# Heavy- and light-chain mutations in an antibody Fv against a bacterial VOC family protein

## Target surface and starting antibody

The antibody covers one face of a VOC family protein from Bacteria. This surface is built mainly from neighbouring strands, edged by a short stretch of helix and a few loop residues. It mixes greasy side chains with several acidic ones. The sequence used may be a single domain of the protein. Every structure and every binding outcome below was computed; none was measured.

Target sequence: MTSSLRHLSAISLFVEDVAVAKRFYQNVFGAETIFEDEVSAALRFDNFILNLLHVGSAGEIIEPDQPGARNAGSRFQLSVWIDDVDAVCARLAEHGVTLLAGPKDRPWGKRTANFVDPAGHSWEVAQVIATAQN

Starting antibody, heavy chain then light chain: VH: EVQLLESGGGLVQPGGSLRLSCAASGFTLSNKIMSWVRQAPGKGLEWVSAISDDIPYDYYADSVKGRFTISRDNSKNTLYLQMNSLRAEDTAVYYCARHEYVGGEYDILWGRGTLVTVSS VL: QSVLTQPPSVSAAPGQKVTISCSGSSSNFDLRSVSWYQQLPGTAPKLLIYDSKKRPSGIPDRFSGSKSGTSATLGITGLQTGDEADYYCGTFRFLLLKFVFGGGTKLTVL

This is the structural model for those sequences.
Amino acid sequence: MTSSLRHLSAISLFVEDVAVAKRFYQNVFGAETIFEDEVSAALRFDNFILNLLHVGSAGEIIEPDQPGARNAGSRFQLSVWIDDVDAVCARLAEHGVTLLAGPKDRPWGKRTANFVDPAGHSWEVAQVIATAQN
Amino acid sequence: EVQLLESGGGLVQPGGSLRLSCAASGFTLSNKIMSWVRQAPGKGLEWVSAISDDIPYDYYADSVKGRFTISRDNSKNTLYLQMNSLRAEDTAVYYCARHEYVGGEYDILWGRGTLVTVSS
Amino acid sequence: QSVLTQPPSVSAAPGQKVTISCSGSSSNFDLRSVSWYQQLPGTAPKLLIYDSKKRPSGIPDRFSGSKSGTSATLGITGLQTGDEADYYCGTFRFLLLKFVFGGGTKLTVL
């Protein structure tokens, strides 16, 4: 293992309902639960651990700061880059995910769609659009 | 059938070293949280060290940091505790433990323990 | 140097009920998920309660757990002489790989 500030090990998302959030990530992302207790669930992604932590317990890891309110708006977005955003959006719809925008082509050369998880955390799915070099 | 078996304990002088082994049978160590827990004579339980494939660092109690090193060899299905610069207060029974969450159920498997005595 | 405080001993008669408390320090411990362990003399500890109130398979329902604020409680009803043991509470923080045990409580069945 290496110690690197450029290697992300975990993302903690603060949620009001851990069970609902856990089911969302299990069903929509296919993430495996590797630990859970009454206030948290840890899910394995290929390259990091997603830690779903009840907002009431957030103080343990962010003190003296406080978690943002549910309706404070987005301050970050998580992105997955995929081969076929339209197919993924169809899968998202099958799981009951309502897209906030897209799928649509963006001026920066990607086809994207975005949604929120049950706790309001922003996600983007994005596909690189083949750009003509000719 | 499913068990953990510690070995490598014994009598050692202060400043000496020992390596404890914990052989797992009936299951594989990979993707398990493994730990060493010790109990000094007549005292309570102390969480000494822990390791997991999912966490990029190992845990050490403050009392053993810099002196003890946890490791595992998944191909040999064996957990290790390297103990250096031993002190009298390290005298204890050392347990190996496996922690597992399966389907929302927590389970812990303990070994029998191995005695380490640090004395002149 | 446990950050979880338990009474050093409790006692009760066979058939009675006893409770054992486990309190977190105020500075850096919430009792998020509490486990309880029974250690009979000369043996490894045995899990009685996890997630503050859940029983593993094989643990009789006369063992119960509860949590309120920064305090957790193990309840034992219908005491038997075989329940005489040391009892430990503990809590685990997965991302830290850190487990903290309470100091232990010796139960004497009179």
């Amino acid at each position: 293992m290496t110690s690197s500030l450029r290697h992300l090990s975990a993302i903690s998302l603060f949620v009001e309902d851990v069970a609902v959030a856990k089911r969302f990530y299990q069903n929509v992302f296919g993430a495996e639960t590797i630990f859970e207790d009454e206030v948290s669930a840890a899910l394995r992604f290929d390259n990091f651990i997603l830690n779903l932590l009840h907002v009431g317990s957030a103080g343990e890891i962010i003190e003296p700061d406080q978690p943002g309110a549910r309706n404070a708006g987005s301050r970050f977005q998580l992105s997955v880059w995929i081969d076929d955003v339209d197919a993924v959006c169809a899968r998202l719809a099958e799981h009951g995910v309502t897209l906030l925008a897209g799928p649509k082509d963006r001026p920066w050369g990607k086809r994207t769609a975005n949604f929120v998880d049950p706790a309001g955390h922003s996600w983007e799915v994005a596909q690189v659009i083949a750009t003509a070099q000719n | 059938e499913v068990q953990l078996l510690e070995s490598g304990g014994g009598l050692v002088q202060p400043g000496g070293s020992l390596r404890l082994s914990c052989a797992a049978s009936g299951f594989t160590l990979s993707n398990k949280i493994m730990s060493w827990v010790r109990q000094a004579p007549g005292k309570g339980l102390e969480w000494v060290s822990a390791i997991s494939d999912d966490i990029p660092y190992d845990y050490y109690a403050d009392s053993v940091k810099g002196r003890f090193t946890i490791s595992r060899d998944n191909s040999k299905n064996t957990l290790y505790l390297q103990m250096n610069s031993l002190r009298a207060e390290d005298t204890a029974v050392y347990y190996c433990a496996r922690h597992e969450y399966v389907g929302g159920e927590y389970d812990i498997l303990w070994g029998r323990g191995t005695l380490v005595t640090v004395s002149s | 140097q446990s950050v979880l405080t338990q009474p050093p001993s409790v006692s009760a008669a066979p058939g009675q009920k006893v409770t054992i408390s486990c309190s977190g320090s105020s500075s850096n411990f919430d009792l998020r998920s509490v486990s309880w362990y029974q250690q009979l003399p000369g043996t490894a500890p045995k899990l009685l309660i996890y997630d503050s109130k859940k029983r593993p398979s094989g643990i009789p329902d006369r063992f119960s757990g509860s949590k309120s604020g920064t305090s957790a409680t193990l309840g034992i009803t219908g005491l038997q002489t075989g329940d005489e043991a040391d009892y430990y509470c503990g809590t685990f923080r997965f991302l830290l790989l850190k487990f903290v045990f309470g100091g232990g409580t010796k139960l004497t069945v009179l």

Residues are numbered sequentially along each chain, not by an antibody scheme. On the target, the covered strands include Thr33, Ile34, Phe35, Glu36 and Asp37, with Ala10, Ala42, Arg44, Ile49 and Asn51 nearby. Glu38 lies in a loop, and Ser57 and Glu60 lie in the helix. The starting antibody could not be placed on this surface with confidence, so its own contacts were unknown.

## Light R32H + light F92I

This mutant changed Arg32 in light CDR-L1 to His and Phe92 in light CDR-L3 to Ile. Against the target, the pair was predicted to make for a worse binder, and the starting antibody remained the current lead. Neither the old nor the new side chains had a reliable placement, so contacts could not explain the result. One possible factor is charge: His is mostly neutral, whereas Arg is positive and the target surface is rich in acids.

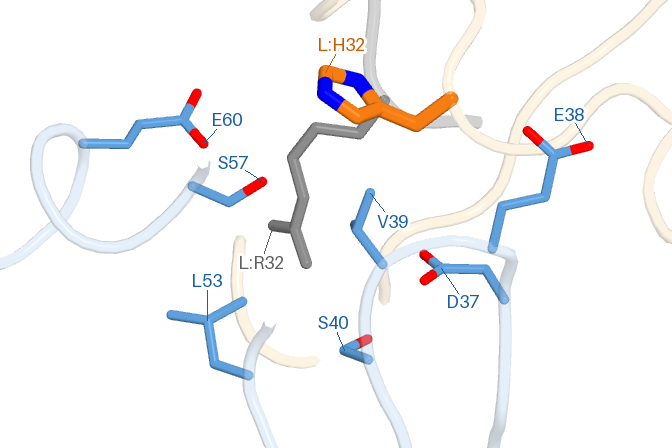
Light R32H near target Asp37, Glu38, Ser57 and Glu60, with the old side chain gray, the new one orange and target residues blue. The close-ups each come from a single predicted structure, whose polar contacts are dashed; the text follows the consensus of the predictions, so the two can differ.

## Heavy E105V + light F29K

Here Glu105 in heavy CDR-H3 became Val, and Phe29 in light CDR-L1 became Lys. If tested, this mutant would be expected to come out ahead of the running best, and it became the current lead. The old contacts were unknown. In the new model, heavy Val105 had no lasting contact with the target, while light Lys29 only grazed Glu60 and Glu63. Both mutations made the antibody less negative, which probably suited an acidic surface, though the two effects could not be separated.

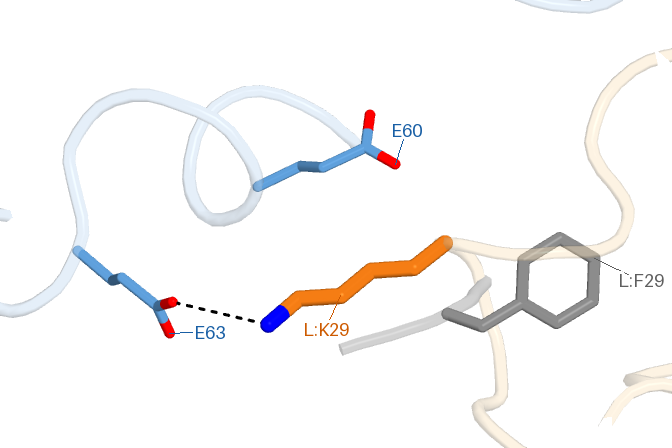
Light F29K beside target Glu60 and Glu63.

## Heavy Y101S + heavy V102L

Two neighbours in heavy CDR-H3 changed together: Tyr101 to Ser and Val102 to Leu. The predicted change in binding was a large increase, and this mutant became the current lead. Tyr101 had lain against target Ile34 and Phe35. Ser101 kept Phe35 and hydrogen-bonded to the Glu36 backbone through both its side chain and its own backbone. Val102 had made no lasting contact, whereas Leu102 rested on Thr33 and Ile34. The backbone of heavy Gly103 also gained a hydrogen bond to Glu36. A small polar residue beside a larger greasy one probably suited this strand, but the pair was not tested separately.

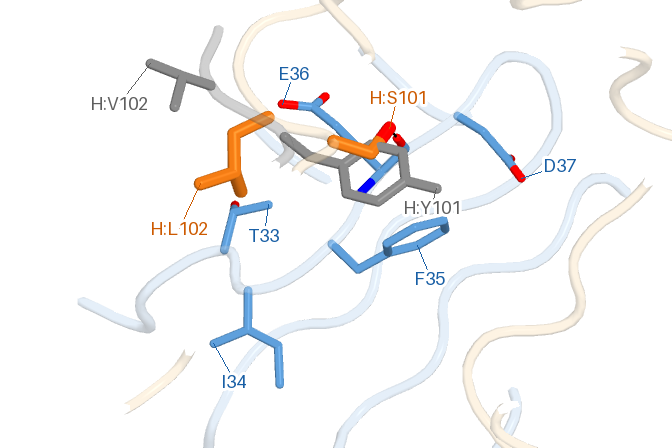
Heavy Y101S + V102L at target Thr33, Ile34, Phe35 and Glu36, with the old binder laid onto the new pose.

## Heavy Y57G + light S52R

This mutant replaced Tyr57 in heavy CDR-H2 with Gly and Ser52 in light CDR-L2 with Arg. In terms of binding, it was predicted to be a large step backward, and the current lead stayed in place. Tyr57 had rested on target Met1, and Ser52 had hydrogen-bonded to Glu38. Neither replacement could be placed confidently. Charge alone does not account for the loss, since a positive Arg should be compatible with acidic Glu38.

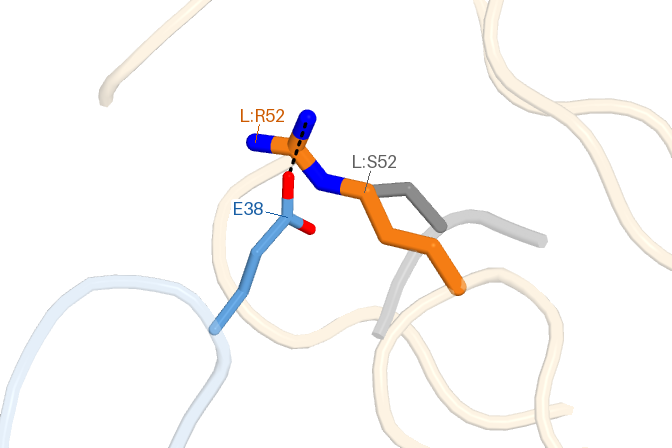
Light S52R beside target Glu38.

## Heavy G103R + light S52N

Gly103 in heavy CDR-H3 became Arg, and Ser52 in light CDR-L2 became Asn. Against the target, the combination was predicted to make for a far worse binder, so the current lead was kept. Yet the direct contacts survived: the backbone at heavy 103 still hydrogen-bonded to Glu36, and light Asn52 still hydrogen-bonded to Glu38. The losses were elsewhere, in the salt bridge from light Lys67 to Glu38 and the contact of light Leu95 with Ala10. These changes do not clearly explain so large a drop.

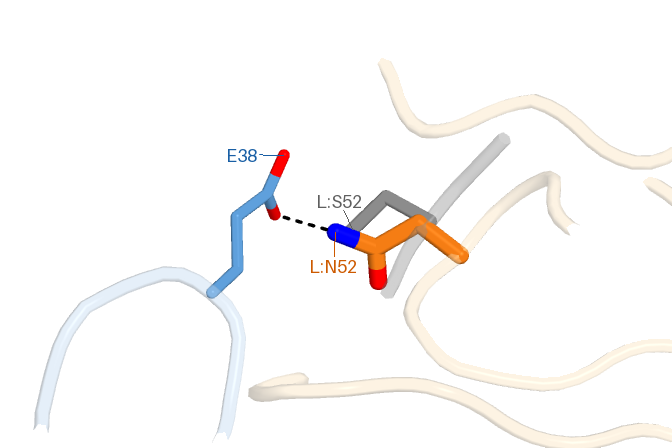
Light S52N beside target Glu38.

## Heavy L102N + light L95Y

Leu102 in heavy CDR-H3 was changed to Asn, and Leu95 in light CDR-L3 to Tyr. If tested, this mutant would be expected to come out behind the running best, and the current lead did not change. Leu102 had covered Thr33 and Ile34; Asn102 held neither steadily. Tyr95 kept Ile49 and Asn51 and added a hydrogen bond to Asn51, but gave up Ala10. The hydrogen bonds made to Glu36 by the backbones of heavy 101 and 103 also disappeared. Polar Asn was probably a poor match for greasy Ile34.

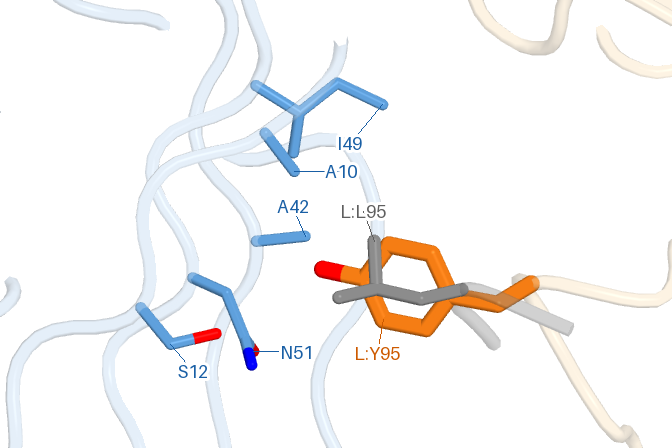
Light L95Y among target Ala10, Ile49 and Asn51.

## Light F92Y + light L95Y

Both mutations fell in light CDR-L3, turning Phe92 and Leu95 into Tyr. The predicted change in binding was a large decrease, leaving the current lead as it was. Tyr92 still lay against Phe35, as Phe92 had. Tyr95 again kept Ile49 and Asn51, gained the Asn51 hydrogen bond and lost Ala10. Across the interface, the unmutated heavy Leu102 lost both Thr33 and Ile34. The bulkier Tyr95 may have disturbed the surrounding fit, and its extra hydrogen bond did not offset the predicted loss.

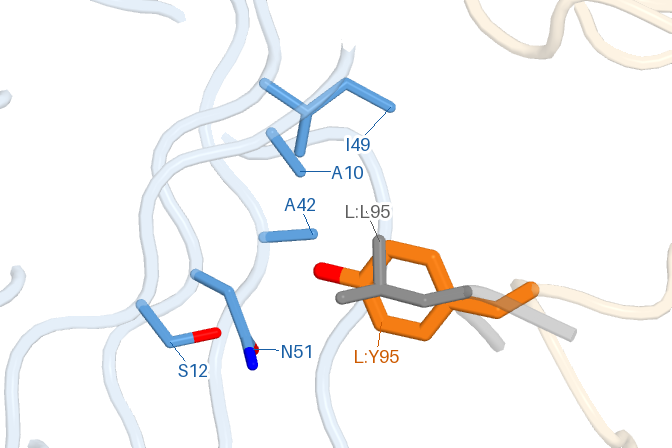
Light L95Y, here paired with F92Y, among target Ala10, Ile49 and Asn51.

## Heavy P56I + light S33A

Pro56 in heavy CDR-H2 became Ile, and Ser33 in light CDR-L1 became Ala. In terms of binding, this mutant was predicted to fall far behind the running best, and the current lead was retained. Pro56 had made only slight contact with Met1 and Ser9, while Ser33 had sat against Asp37 and Glu38. The mutant had no dependable placement. Removing a polar hydroxyl beside two acids may have hurt, but the contribution of P56I is unknown.

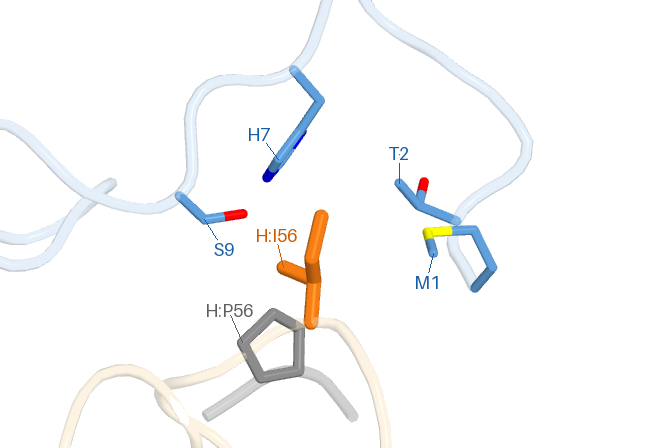
Heavy P56I near target Met1 and Ser9.

## Heavy G103S + light R93G

This mutant carried Ser for Gly103 in heavy CDR-H3 and Gly for Arg93 in light CDR-L3. Against the target, it was predicted to make for a far worse binder, and the current lead stood. The backbone hydrogen bond from heavy 103 to Glu36 gave way to a passing contact. Light Arg93 had formed a salt bridge with Glu60; Gly93 held nothing steadily. Loss of the positive charge facing Glu60 is a likely part of the cost, although both positions had weakened contacts.

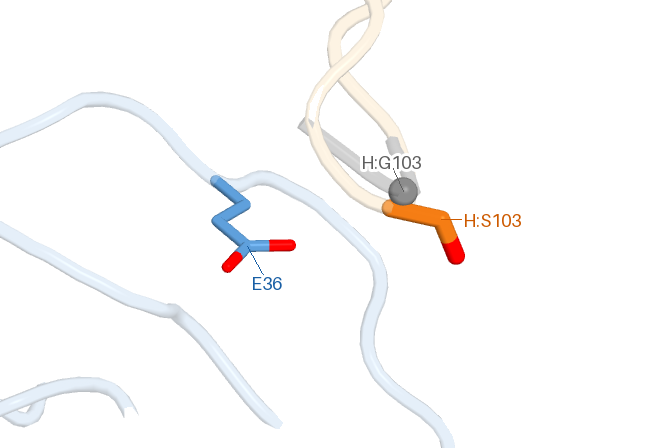
Heavy G103S beside target Glu36.

## Heavy L102P + light R93K

Leu102 in heavy CDR-H3 became Pro, while Arg93 in light CDR-L3 became Lys. If tested, the pair would be expected to come out far behind the running best, so the current lead was not replaced. Lys93 preserved the salt bridge with Glu60. Pro102, however, merely brushed Thr33 and no longer covered Ile34, and the backbone hydrogen bonds from heavy 101 and 103 to Glu36 were lost. The smaller greasy surface of Pro probably served this strand less well than Leu.

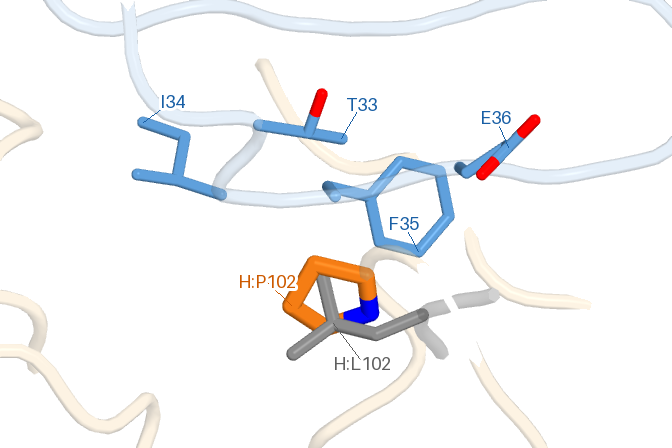
Heavy L102P at target Thr33, Ile34, Phe35 and Glu36.

## Light S33R + light F94L

Ser33 in light CDR-L1 was changed to Arg and Phe94 in light CDR-L3 to Leu. The predicted change in binding was a large decrease, and the current lead was unchanged. Ser33 had rested against Asp37 and Glu38, and Phe94 against Ile34, Phe35 and Ala42. No confident placement was available for either replacement. Positive charge near two acids would not by itself predict a loss; Arg's bulk or the missing aromatic ring at 94 may be responsible.

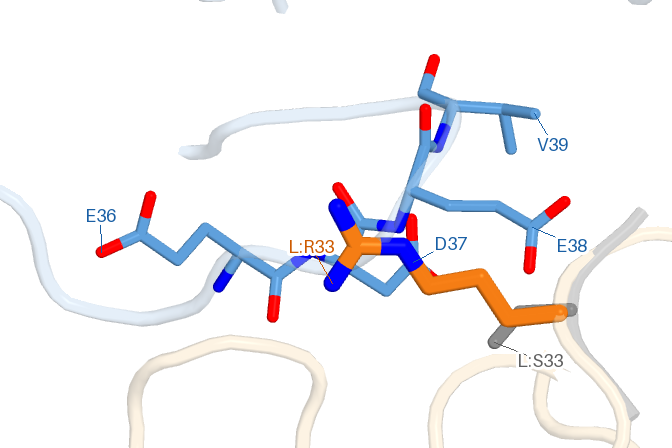
Light S33R near target Asp37 and Glu38, with the variant laid onto the earlier design's pose.

## Heavy S101I + light R93K

Ser101 in heavy CDR-H3 became Ile, again alongside Lys for Arg93 in light CDR-L3. In terms of binding, this was predicted to be a large step backward, and the current lead carried on. Ser101 had touched Phe35 and hydrogen-bonded to Glu36; Arg93 had bridged to Glu60. Neither new side chain could be placed reliably. Ile's side chain cannot hydrogen-bond, so the link that Ser101 made to the Glu36 backbone was probably lost.

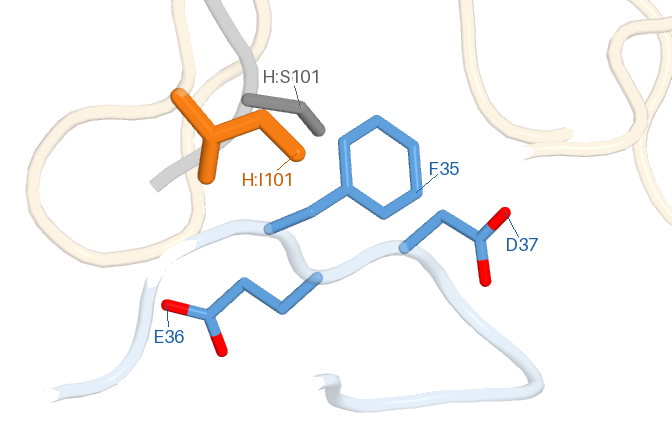
Heavy S101I at target Phe35 and Glu36, with the variant laid onto the earlier design's pose.

## Heavy D54Y + heavy Y57E

Both mutations lay in heavy CDR-H2: Asp54 became Tyr, and Tyr57 became Glu. Against the target, they were predicted to make for a better binder, and this mutant became the current lead. Asp54 had touched Ile34 and formed a salt bridge with Arg44. Tyr54 gave up that bridge but lay against both residues. Glu57 kept only a faint contact with Met1, where Tyr57 had rested more firmly. The broad aromatic side chain at 54 probably compensated for the lost charge pair, though Y57E was not isolated.

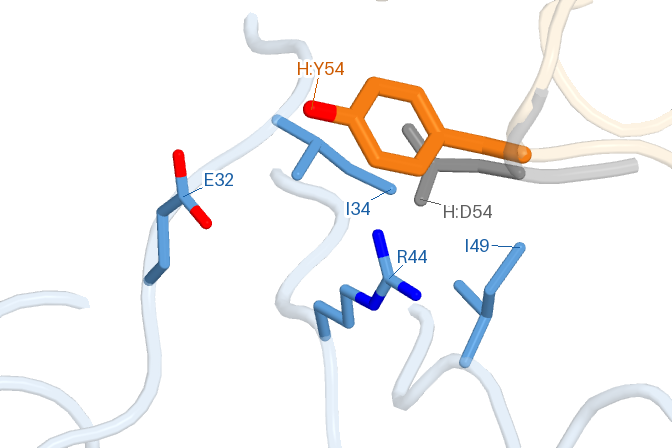
Heavy D54Y at target Ile34 and Arg44.

## Heavy I55L + light F94W

Ile55 in heavy CDR-H2 became Leu, and Phe94 in light CDR-L3 became Trp. If tested, this mutant would be expected to come out far behind the running best, and the current lead was kept. Ile55 had barely met Ile49, and Leu55 held no steady contact. Trp94 kept Phe35 and Ala42 and gained a hydrogen bond to Ser40, but lost Ile34. Light Asp30 also lost its hydrogen bond to Ser57. Trp's greater size may have upset a site that accommodated Phe.

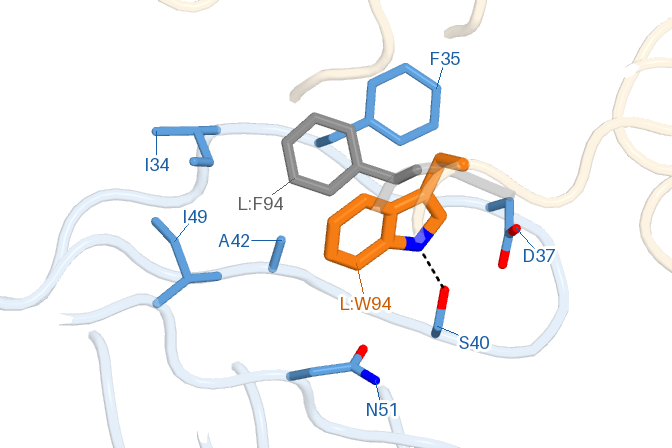
Light F94W among target Ile34, Phe35, Ser40 and Ala42.

## The best design

The best design overall was the heavy D54Y + Y57E mutant, which also carried heavy Y101S, V102L and E105V and light F29K. It was predicted to bind far better than the starting antibody, with moderate confidence in the modelled interface.

Best design, heavy chain then light chain: VH: EVQLLESGGGLVQPGGSLRLSCAASGFTLSNKIMSWVRQAPGKGLEWVSAISDYIPEDYYADSVKGRFTISRDNSKNTLYLQMNSLRAEDTAVYYCARHESLGGVYDILWGRGTLVTVSS VL: QSVLTQPPSVSAAPGQKVTISCSGSSSNKDLRSVSWYQQLPGTAPKLLIYDSKKRPSGIPDRFSGSKSGTSATLGITGLQTGDEADYYCGTFRFLLLKFVFGGGTKLTVL

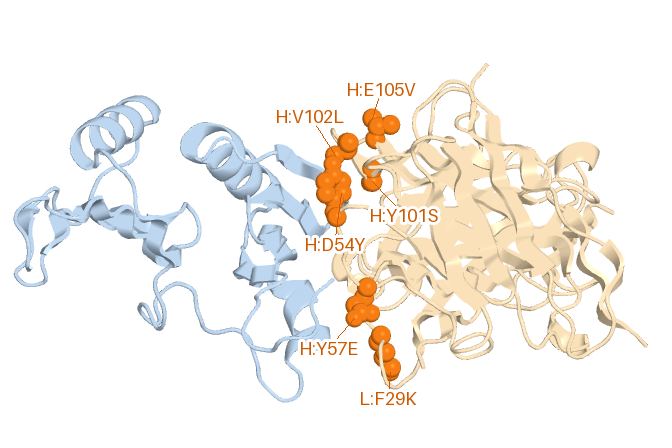
The whole final complex, with the target pale blue, the binder pale orange and side chains that differ from the start shown as orange spheres.

## What this target wants from a binder

The predictions favor a heavy CDR-H3 that follows the target strand from Thr33 to Glu36. Position 101 suits a small polar Ser, 102 a greasy Leu, and 103 a Gly. Asn or Pro at 102, Ile at 101, and Arg or Ser at 103 all appeared in losing pairs. In heavy CDR-H2, an aromatic Tyr at 54 is favored over Ile34 and Arg44.

On the light chain, Phe92, Phe94 and Leu95 form the greasy contact. Tyr at 95 lost in both pairs despite an added hydrogen bond, and neither Leu nor Trp at 94 was part of a winning pair. Arg32 and Arg93 offer positive charge to Glu60. Lys93 could keep that bridge, but neither pair containing it was favored. Ser33 and Ser52 suit the acidic edge at Asp37 and Glu38, where larger replacements fared poorly in combination.

The predictions therefore favor greasy side chains over the strands, positive charge towards Glu60 and small polar residues near Glu38. They advise against polar or poorly filling substitutes at heavy 102 and against extra bulk at light 94 and 95. Because every mutant carried two mutations, the blame assigned to any single one remains tentative.